Engineer: The target is an ACT domain-containing protein from unclassified Candidatus Omnitrophota: MAKASKVKEIVATTPNKVGMLAKITNAISDAGVNIIAISAHAAGKKAKFMIVTEDNQKAMRALRKKKLIVGEKNAVSVALSNKIGSARELANKLAKAGIDLNYCYGSTSSGSESLMVFSTKDIKKALEVCG

The starting design is a 67-residue minibinder: SKSIQEIFAEFWDKVLLPALSLFKEKGYKVSIYVDKDGKVSLGFSNKVSPKEYKKWLKKFLKKVKSS

Predicted complex (target, then binder):
């Protein structure tokens, strides 16, 4: 059974240049902050990075010292088993509850839990349905 | 038409899970992003050579396009 949590994600918007992922991860790591989840995608001439950390305020201060434009948004994280059908089961729950998503991403690491993070204005309902 | 979460789930089962199984011993992290504009982005963090990564990525994208 998937468990949902309210999380805050950092959203960094940068030029779409080689090395930006490393710049971001190094800045946060050098500040002594663990990264829980990170996703990157191109948005035209820009790149967007969504980052969940153990201490977002410290991470954002470090990123701003590097002159990066960052904000913070509320999101929902859900743990997924690494089995076919787990994400479909979650998708069906969200659809049945009428929960509209702005975007979602999934991130996994070898040998550990997989995580889905999604943006919705219906956070309270999402937590109730998936929690 | 398909919702964001339906698109995500399809890519998760058909793309992400097979990639994770294939690259698990190499320490990859795999991510998939989907938004309401229909953007789907696939990302790999890696300990694999650029050559090996490009070869695998081309295979993967062909599989995704045929779905």
């Amino acid at each position: 059974m998937a468990k949902a949590s309210k999380v805050k994600e950092i959203v960094a918007t940068t030029p779409n240049k080689v090395g930006m992922l490393a710049k971001i991860t190094n800045a946060i790591s050098d500040a002594g902050v663990n990264i829980i989840a990170i996703s990157a995608h191109a948005a035209g001439k820009k790149a967007k990075f969504m980052i969940v950390t153990e201490d977002n305020q410290k991470a954002m201060r470090a990123l701003r010292k590097k002159k990066l434009i960052v904000g913070e948004k509320n999101a929902v994280s859900v743990a997924l088993s690494n089995k076919i059908g787990s994400a479909r089961e979650l998708a069906n729950k969200l659809a049945k509850a009428g929960i509209d998503l702005n975007y979602c991403y999934g991130s996994t690491s070898s040998g550990s839990e997989s995580l889905m993070v999604f943006s919705t204005k219906d956070i309270k309902k999402a937590l109730e349905v998936c929690g | 038409s398909k919702s964001i979460q339906e698109i995500f789930a399809e890519f998760w089962d058909k793309v992400l899970l097979p990639a994770l199984s294939l690259f698990k011993e190499k320490g990859y992290k795999v991510s998939i992003y989907v938004d309401k504009d229909g953007k789907v982005s696939l990302g790999f963090s890696n300990k694999v050579s650029p050559k090996e990564y490009k070869k695998w990525l081309k295979k993967f994208l062909k599989k995704v396009k045929s779905s």

How does it sit?

Analyst: Every structure here is modelled, and every verdict on binding is a prediction from it, not a measurement. The binder's first strand pairs with a target strand, making backbone hydrogen bonds from Val30, Ile32, Val34 and the adjoining Lys36 to the target's Thr108, Gly106, Cys104 and Asn102. The binder's first helix lies alongside, presenting Ile4, Phe8, Trp12 and several leucines to the target.

Engineer: What happens with aspartate 13 to serine and leucine 17 to phenylalanine, both in that helix?

Analyst: Predicted binding is much weaker. Asp13 touched the target's Ile84 and hydrogen-bonded to its Gly85 backbone, while Leu17 rested on Asn82, Lys83 and Ile84 in the same target loop. The candidate cannot be placed reliably, so neither swap can be singled out.

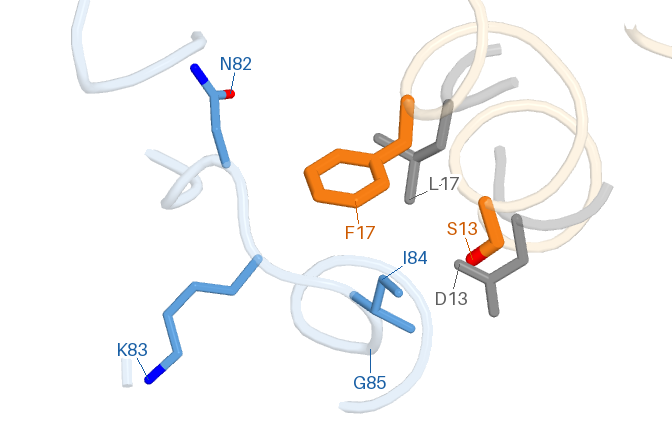
Aspartate 13 to serine and leucine 17 to phenylalanine, with old side chains gray, new ones orange and target residues Asn82 through Gly85 blue. Here and below, any dashes link polar atoms that lie close in one sampled model; a bond that most other predictions lack is treated as absent in the text.

Engineer: And serine 31 to threonine with aspartate 35 to threonine, in the first strand?

Analyst: Predicted affinity is far lower. Ser31 lay against the target's Ser107, and Asp35 against its Tyr103. Branched side chains might crowd the paired strands, but there is no dependable structure to confirm that.

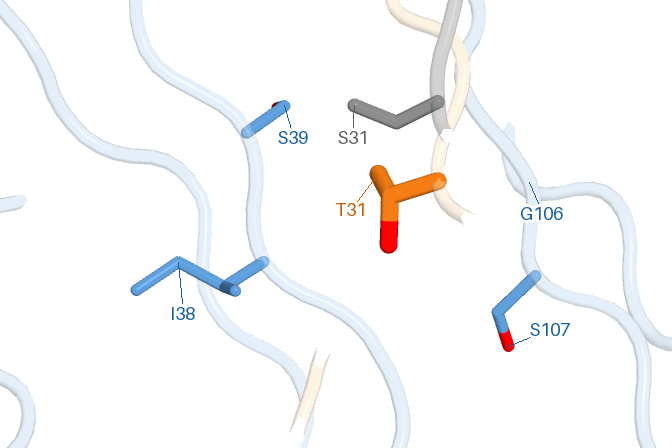
Serine 31 to threonine, near the target's Ile38, Ser39, Gly106 and Ser107.

Engineer: What about glutamine 5 to tyrosine, early in the helix?

Analyst: Predicted binding is about the same, so the start remains the running best. Tyrosine keeps glutamine's contacts with the target's Ala91, Leu94 and Leu101, adding Ala95 and a hydrogen bond to the Ile99 backbone. Elsewhere, binder Ala9 leaves target Ala87 and binder Trp12 leaves target Gly106, which may offset the gains.

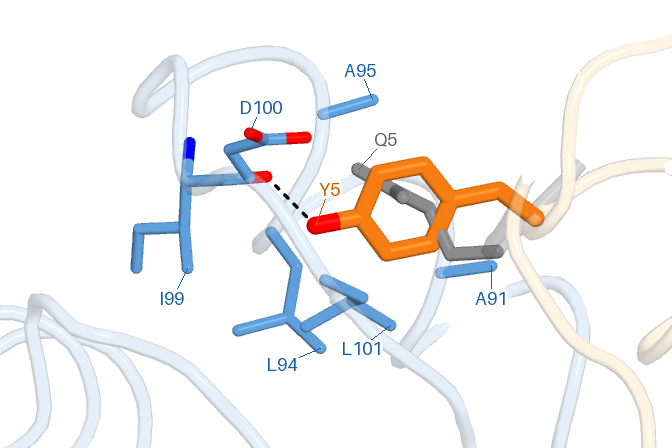
Glutamine 5 to tyrosine, with the target's Ala91, Leu94, Ala95, Ile99 and Leu101.

Engineer: Suppose isoleucine 4 to tyrosine comes with glutamine 5 to lysine?

Analyst: That gives weaker predicted binding. Ile4 sat against target residues Leu101 through Cys104, beside the nonpolar patch under Gln5. A large ring may fit poorly there, though the new contacts are uncertain and lysine could contribute.

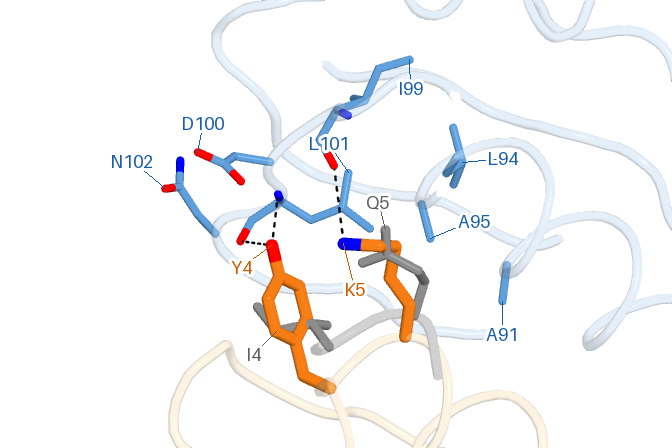
Isoleucine 4 to tyrosine and glutamine 5 to lysine, by the target's Ala91, Leu94, Leu101 and Asn102.

Engineer: How do lysine 29 to isoleucine and isoleucine 32 to arginine fare?

Analyst: Affinity is predicted to be lower. Lys29, in a loop, only grazed the target's Thr108, while Ile32 paired with its Gly106. Arginine could make the same backbone bond, so any harm from it probably involves its long, charged side chain. No trustworthy arrangement emerges to check this.

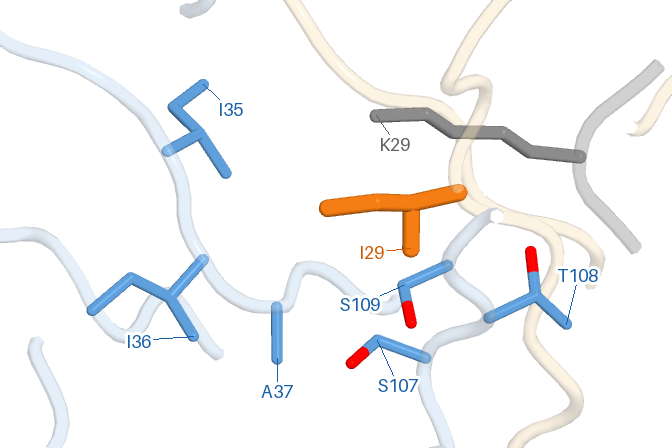
Lysine 29 to isoleucine, near the target's Ile35, Ala37, Ser107 and Thr108.

Engineer: And alanine 9 to serine with tyrosine 33 to methionine?

Analyst: The pair is predicted to bind more weakly. Ala9, on the helix, touched the target's Ala87 and Arg88; Tyr33, on the strand, covered its His41, Met50, Tyr103 and Tyr105. Where the replacements sit is unclear, leaving the cause open.

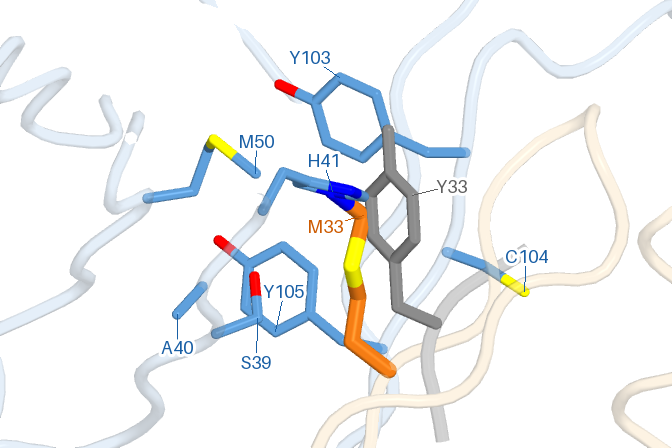
Tyrosine 33 to methionine, with the target's His41, Met50, Tyr103 and Tyr105.

Engineer: What of aspartate 13 to asparagine and lysine 24 to arginine, along the helix?

Analyst: Predicted affinity is lower. Lys24 hardly reached the target's Ser110, whereas Asp13 bonded to its Gly85 backbone. A neutral amide may accept that hydrogen bond less well than a carboxylate, but this is inference from paired swaps without a settled structure.

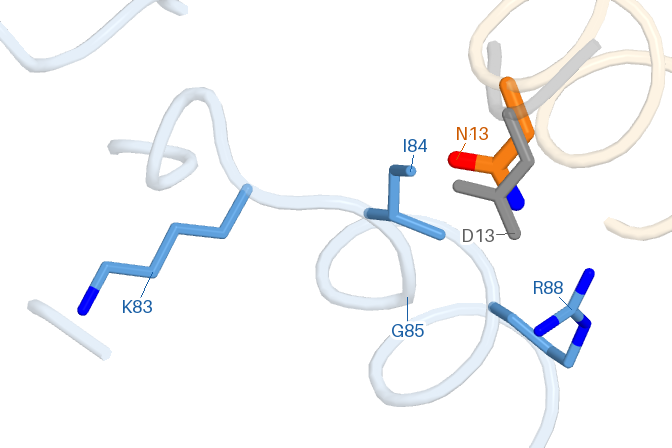
Aspartate 13 to asparagine, beside the target's Lys83, Ile84, Gly85 and Arg88.

Engineer: What does isoleucine 4 to histidine do alone?

Analyst: It makes predicted binding weaker. Isoleucine lay on the target's Leu101 through Cys104, and histidine's placement is unresolved. Together with the tyrosine candidate, this suggests the spot prefers an aliphatic side chain to a ring with polar atoms.

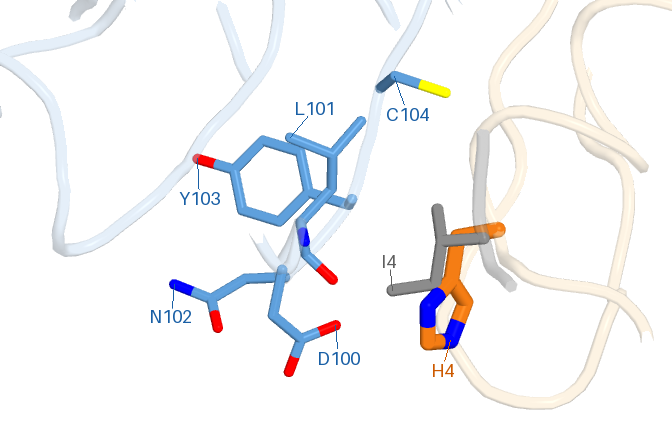
Isoleucine 4 to histidine, against target residues Asp100 through Cys104.

Engineer: And leucine 17 to phenylalanine by itself?

Analyst: Predicted binding is weaker. The target's Asn82 to Ile84 stretch, where leucine rested, may lack room for a rigid ring, although no reliable geometry shows this. The drop was larger with serine at binder position 13, which suggests Asp13 contributes.

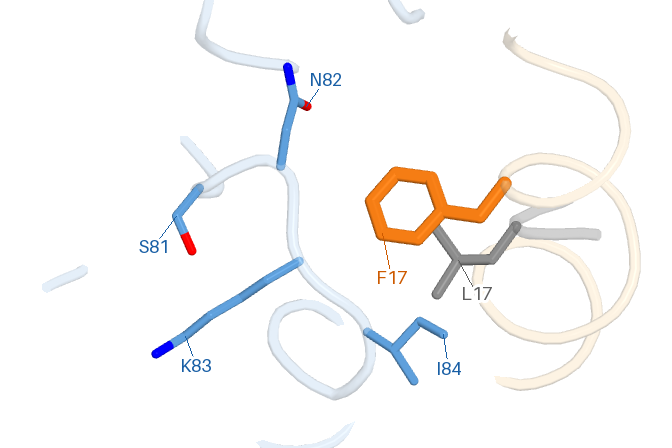
Leucine 17 to phenylalanine, beside target residues Ser81 through Ile84.

Engineer: How about phenylalanine 8 to glutamine with leucine 17 to asparagine?

Analyst: This candidate has far lower predicted affinity. Phe8 nestled among the target's Ala87, Cys104, Tyr105, Gly106 and Met116, and Leu17 met the target loop. An amide would plausibly fill Phe8's largely nonpolar site badly, but the complex is too uncertain to apportion blame.

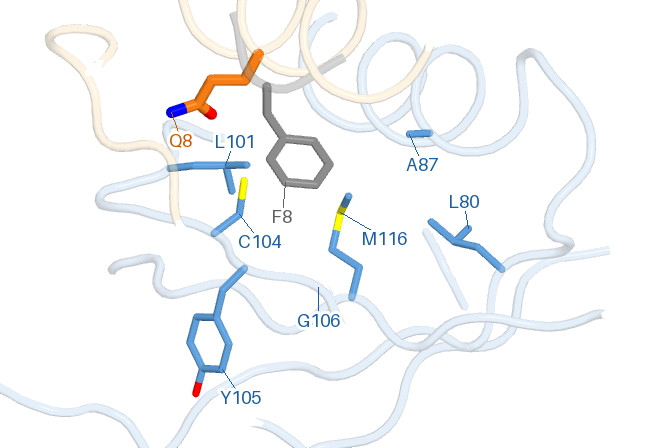
Phenylalanine 8 to glutamine, among the target's Ala87, Cys104, Tyr105, Gly106 and Met116.

Engineer: What comes of glutamine 5 to glutamate?

Analyst: Predicted affinity is essentially unchanged, and the swap is not kept. Glutamate still touches the target's Ala91 and Leu101 but not Leu94, while binder Ser41 picks up target His41. Position 5 appears to tolerate quite different side chains.

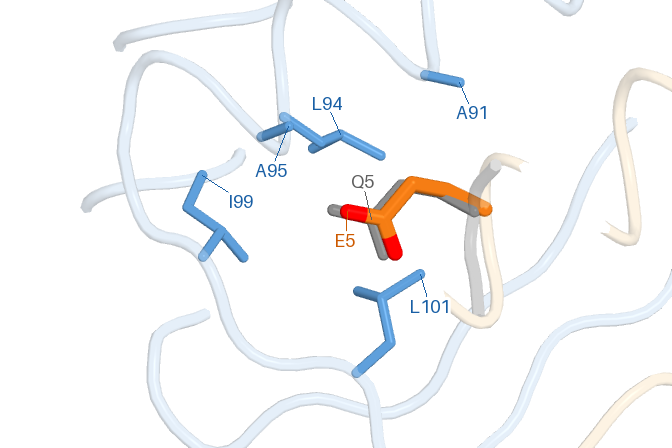
Glutamine 5 to glutamate, near the target's Ala91, Leu94 and Leu101.

Engineer: And phenylalanine 8 to leucine with tryptophan 12 to phenylalanine?

Analyst: Binding is predicted to be weaker. Trp12 met the target's Leu80, Ala87, Gly106 and Ser114, one helical turn from Phe8. Shrinking both may leave this surface underfilled, though the new contacts cannot be read with confidence.

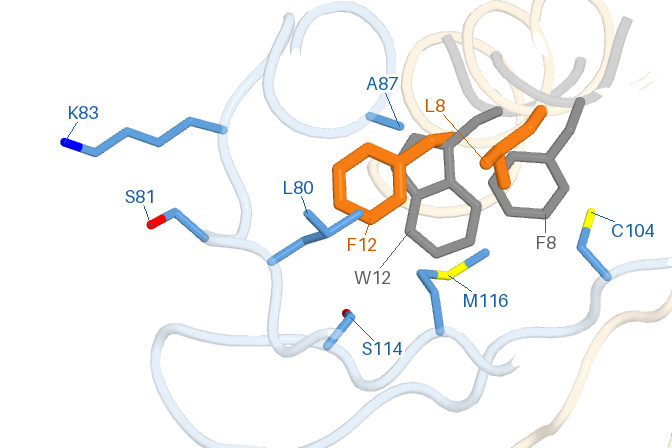
Phenylalanine 8 to leucine and tryptophan 12 to phenylalanine, with the target's Leu80, Ala87, Ser114 and Met116.

Engineer: What about tryptophan 12 to phenylalanine with tyrosine 33 to glycine?

Analyst: Predicted binding is much stronger, and this becomes the running best. Phe12 keeps the target's Leu80, Ala87 and Ser114 but lets go of Gly106, while Gly33 only skims the surface tyrosine covered. The binder's Ser31 gains a hydrogen bond to target Ser107, its Ser41 gains one to the target's Ala40 backbone, and its Asp35 reaches target His41. Removing bulk may let the binder's strands settle closer, but neither swap can take sole credit.

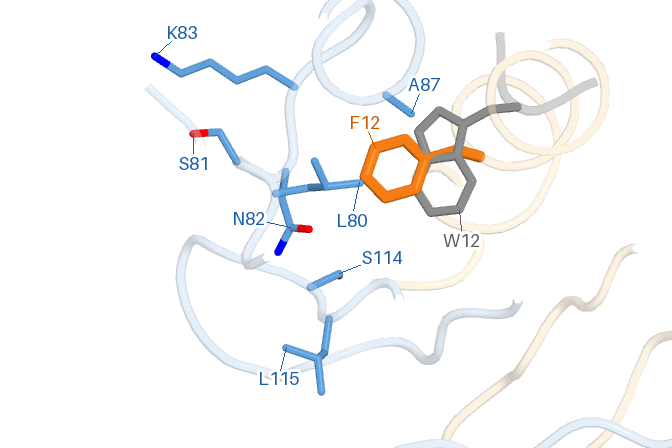
Tryptophan 12 to phenylalanine, by the target's Leu80, Ala87 and Ser114.

Engineer: From there, what do phenylalanine 8 to lysine and leucine 20 to glycine do?

Analyst: They leave predicted affinity far lower. Leu20 touched the target's Asn82 and Thr108, and Phe8 filled the site by its Met116. No credible placement results; burying a charge and loosening the helix with glycine are both plausible costs.

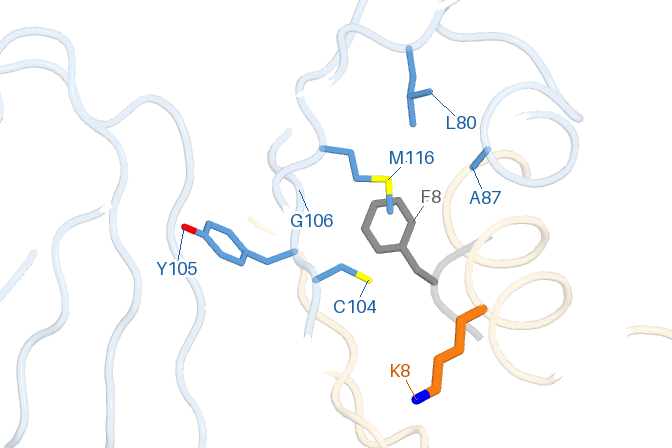
Phenylalanine 8 to lysine, laid onto the earlier design's pose, with the target's Ala87, Cys104, Tyr105 and Met116.

Engineer: And phenylalanine 12 to tryptophan with glycine 33 to serine?

Analyst: Predicted binding is weaker than for the running best. Tryptophan gains the target's Gly106 and Ser107 but loses Leu80, and serine rests on its Ser39 and Tyr105, which glycine merely brushed. Binder Val34 loses its packing against target Cys104. Extra bulk at either position may disturb the fit, and Phe12 and Gly33 stay.

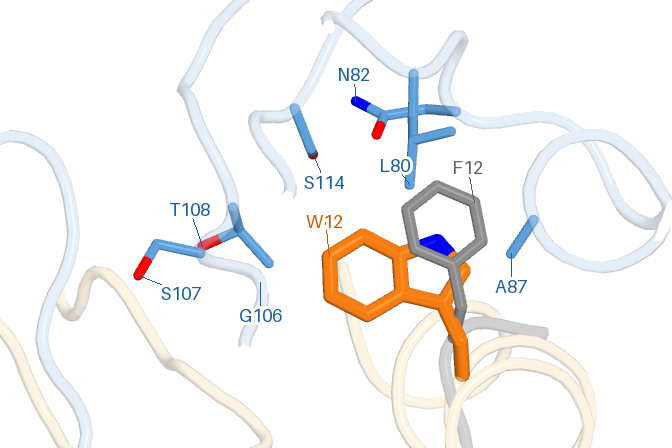
Phenylalanine 12 to tryptophan, near the target's Leu80, Ala87, Gly106, Ser107 and Ser114.

Engineer: What about serine 41 to threonine and glycine 43 to isoleucine, in the second strand?

Analyst: Predicted affinity is higher, and both swaps carry forward. Thr41 gives up serine's hydrogen bond to the target's Ala40 backbone. Gly43 had no consistent contact, whereas Ile43 reaches the target's Leu21, Ile38, Ser39 and Ala40. That added hydrophobic packing is a plausible explanation, though the swaps are not separated.

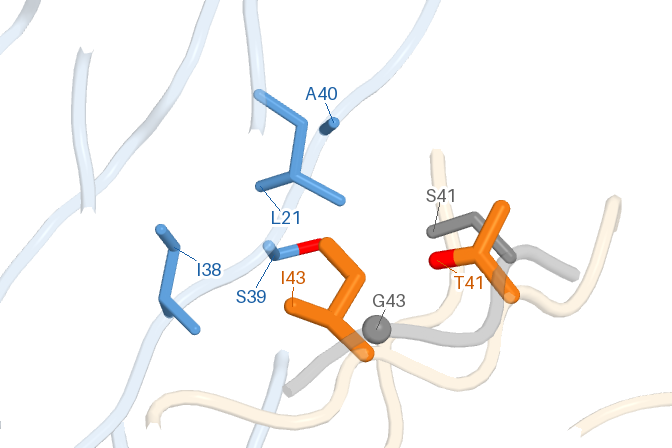
Serine 41 to threonine and glycine 43 to isoleucine, with the target's Leu21, Ile38, Ser39 and Ala40.

Engineer: How does leucine 17 to asparagine fare on that design?

Analyst: It gives stronger predicted binding and joins the running best. Asn17 makes no lasting target contact, but binder Leu16 takes over the target's Asn82, Lys83 and Ile84. Binder Leu20 and Lys29 lose target Thr108 and Ser107, respectively. The helix may sit better with less nonpolar bulk at 17, consistent with the phenylalanine result. This also points toward Gln8 in the earlier pairing with Asn17, although the background differed.

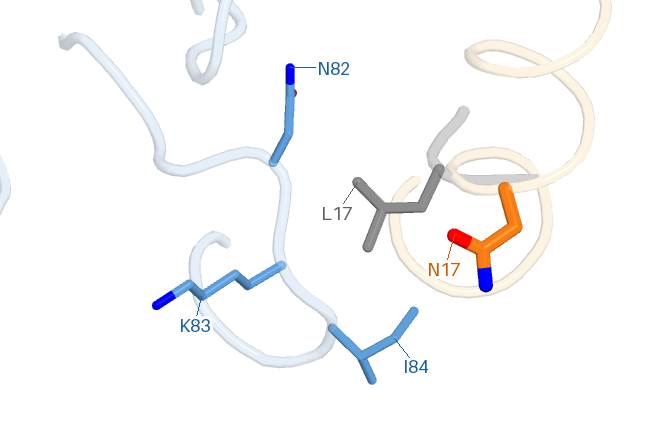
Leucine 17 to asparagine, beside the target's Asn82, Lys83 and Ile84.

Engineer: And isoleucine 43 to phenylalanine?

Analyst: Predicted affinity is much lower, so isoleucine stays. The ring keeps the target's Leu21, Ile38 and Ser39 and adds Ala40, which isoleucine no longer touches in the running best. However, hydrogen bonds from binder Lys29 and Lys36 to the backbones of target Ile35 and Asn102 disappear. The larger side chain may lever the binder's sheet away.

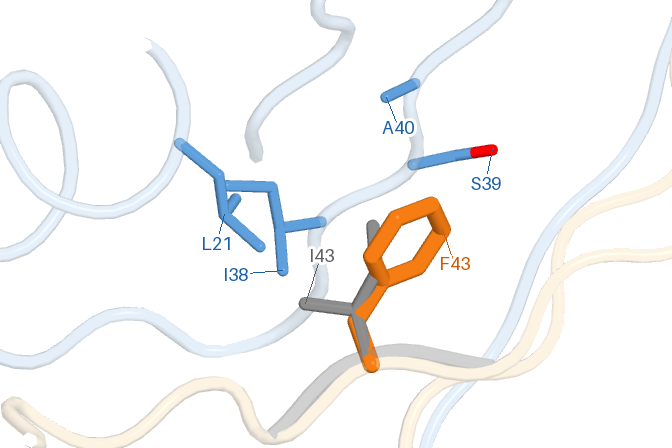
Isoleucine 43 to phenylalanine, against the target's Leu21, Ile38, Ser39 and Ala40.

Engineer: Which design is best overall?

Analyst: The one carrying Phe12, Asn17, Gly33, Thr41 and Ile43: SKSIQEIFAEFFDKVLNPALSLFKEKGYKVSIGVDKDGKVTLIFSNKVSPKEYKKWLKKFLKKVKSS

Its predicted binding is far stronger than the start's, and its interface is modelled confidently.

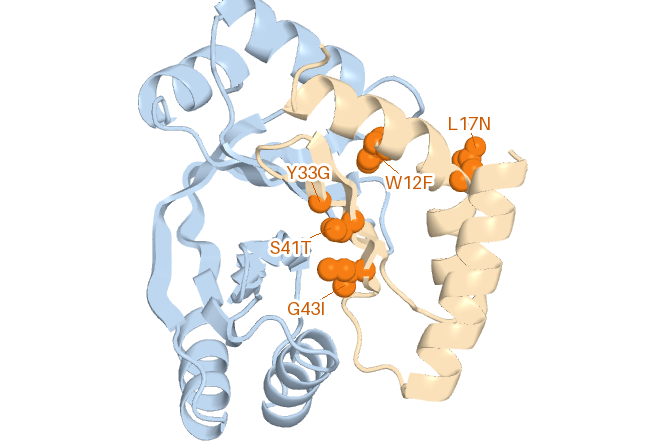
The whole final complex, with the target pale blue, the binder pale orange and side chains that differ from the start as orange spheres.

Engineer: So what does this target want from a binder?

Analyst: The predictions favor a strand whose backbone pairs with the target's Asn102, Cys104, Gly106 and Thr108, next to a helix with a nonpolar face. On that helix they favor aliphatic Ile4 by target Leu101, aromatic Phe8 by target Cys104 and Met116, and Asp13 bonding to the target's Gly85 backbone. Binder Leu16 can cover the target's Asn82 to Ile84, with a polar asparagine next door at 17, while position 5 is more permissive.

They also favor restraint in size: Phe12 combined with Gly33, and, alongside Thr41, a branched isoleucine at 43 against the target's Leu21 and Ile38. They disfavor histidine at binder position 4 and phenylalanine at 17 or 43. Every candidate replacing Phe8 also has lower predicted affinity, though each carries a second swap. Above all, they argue against bulk that gains local contact at the expense of backbone hydrogen bonds.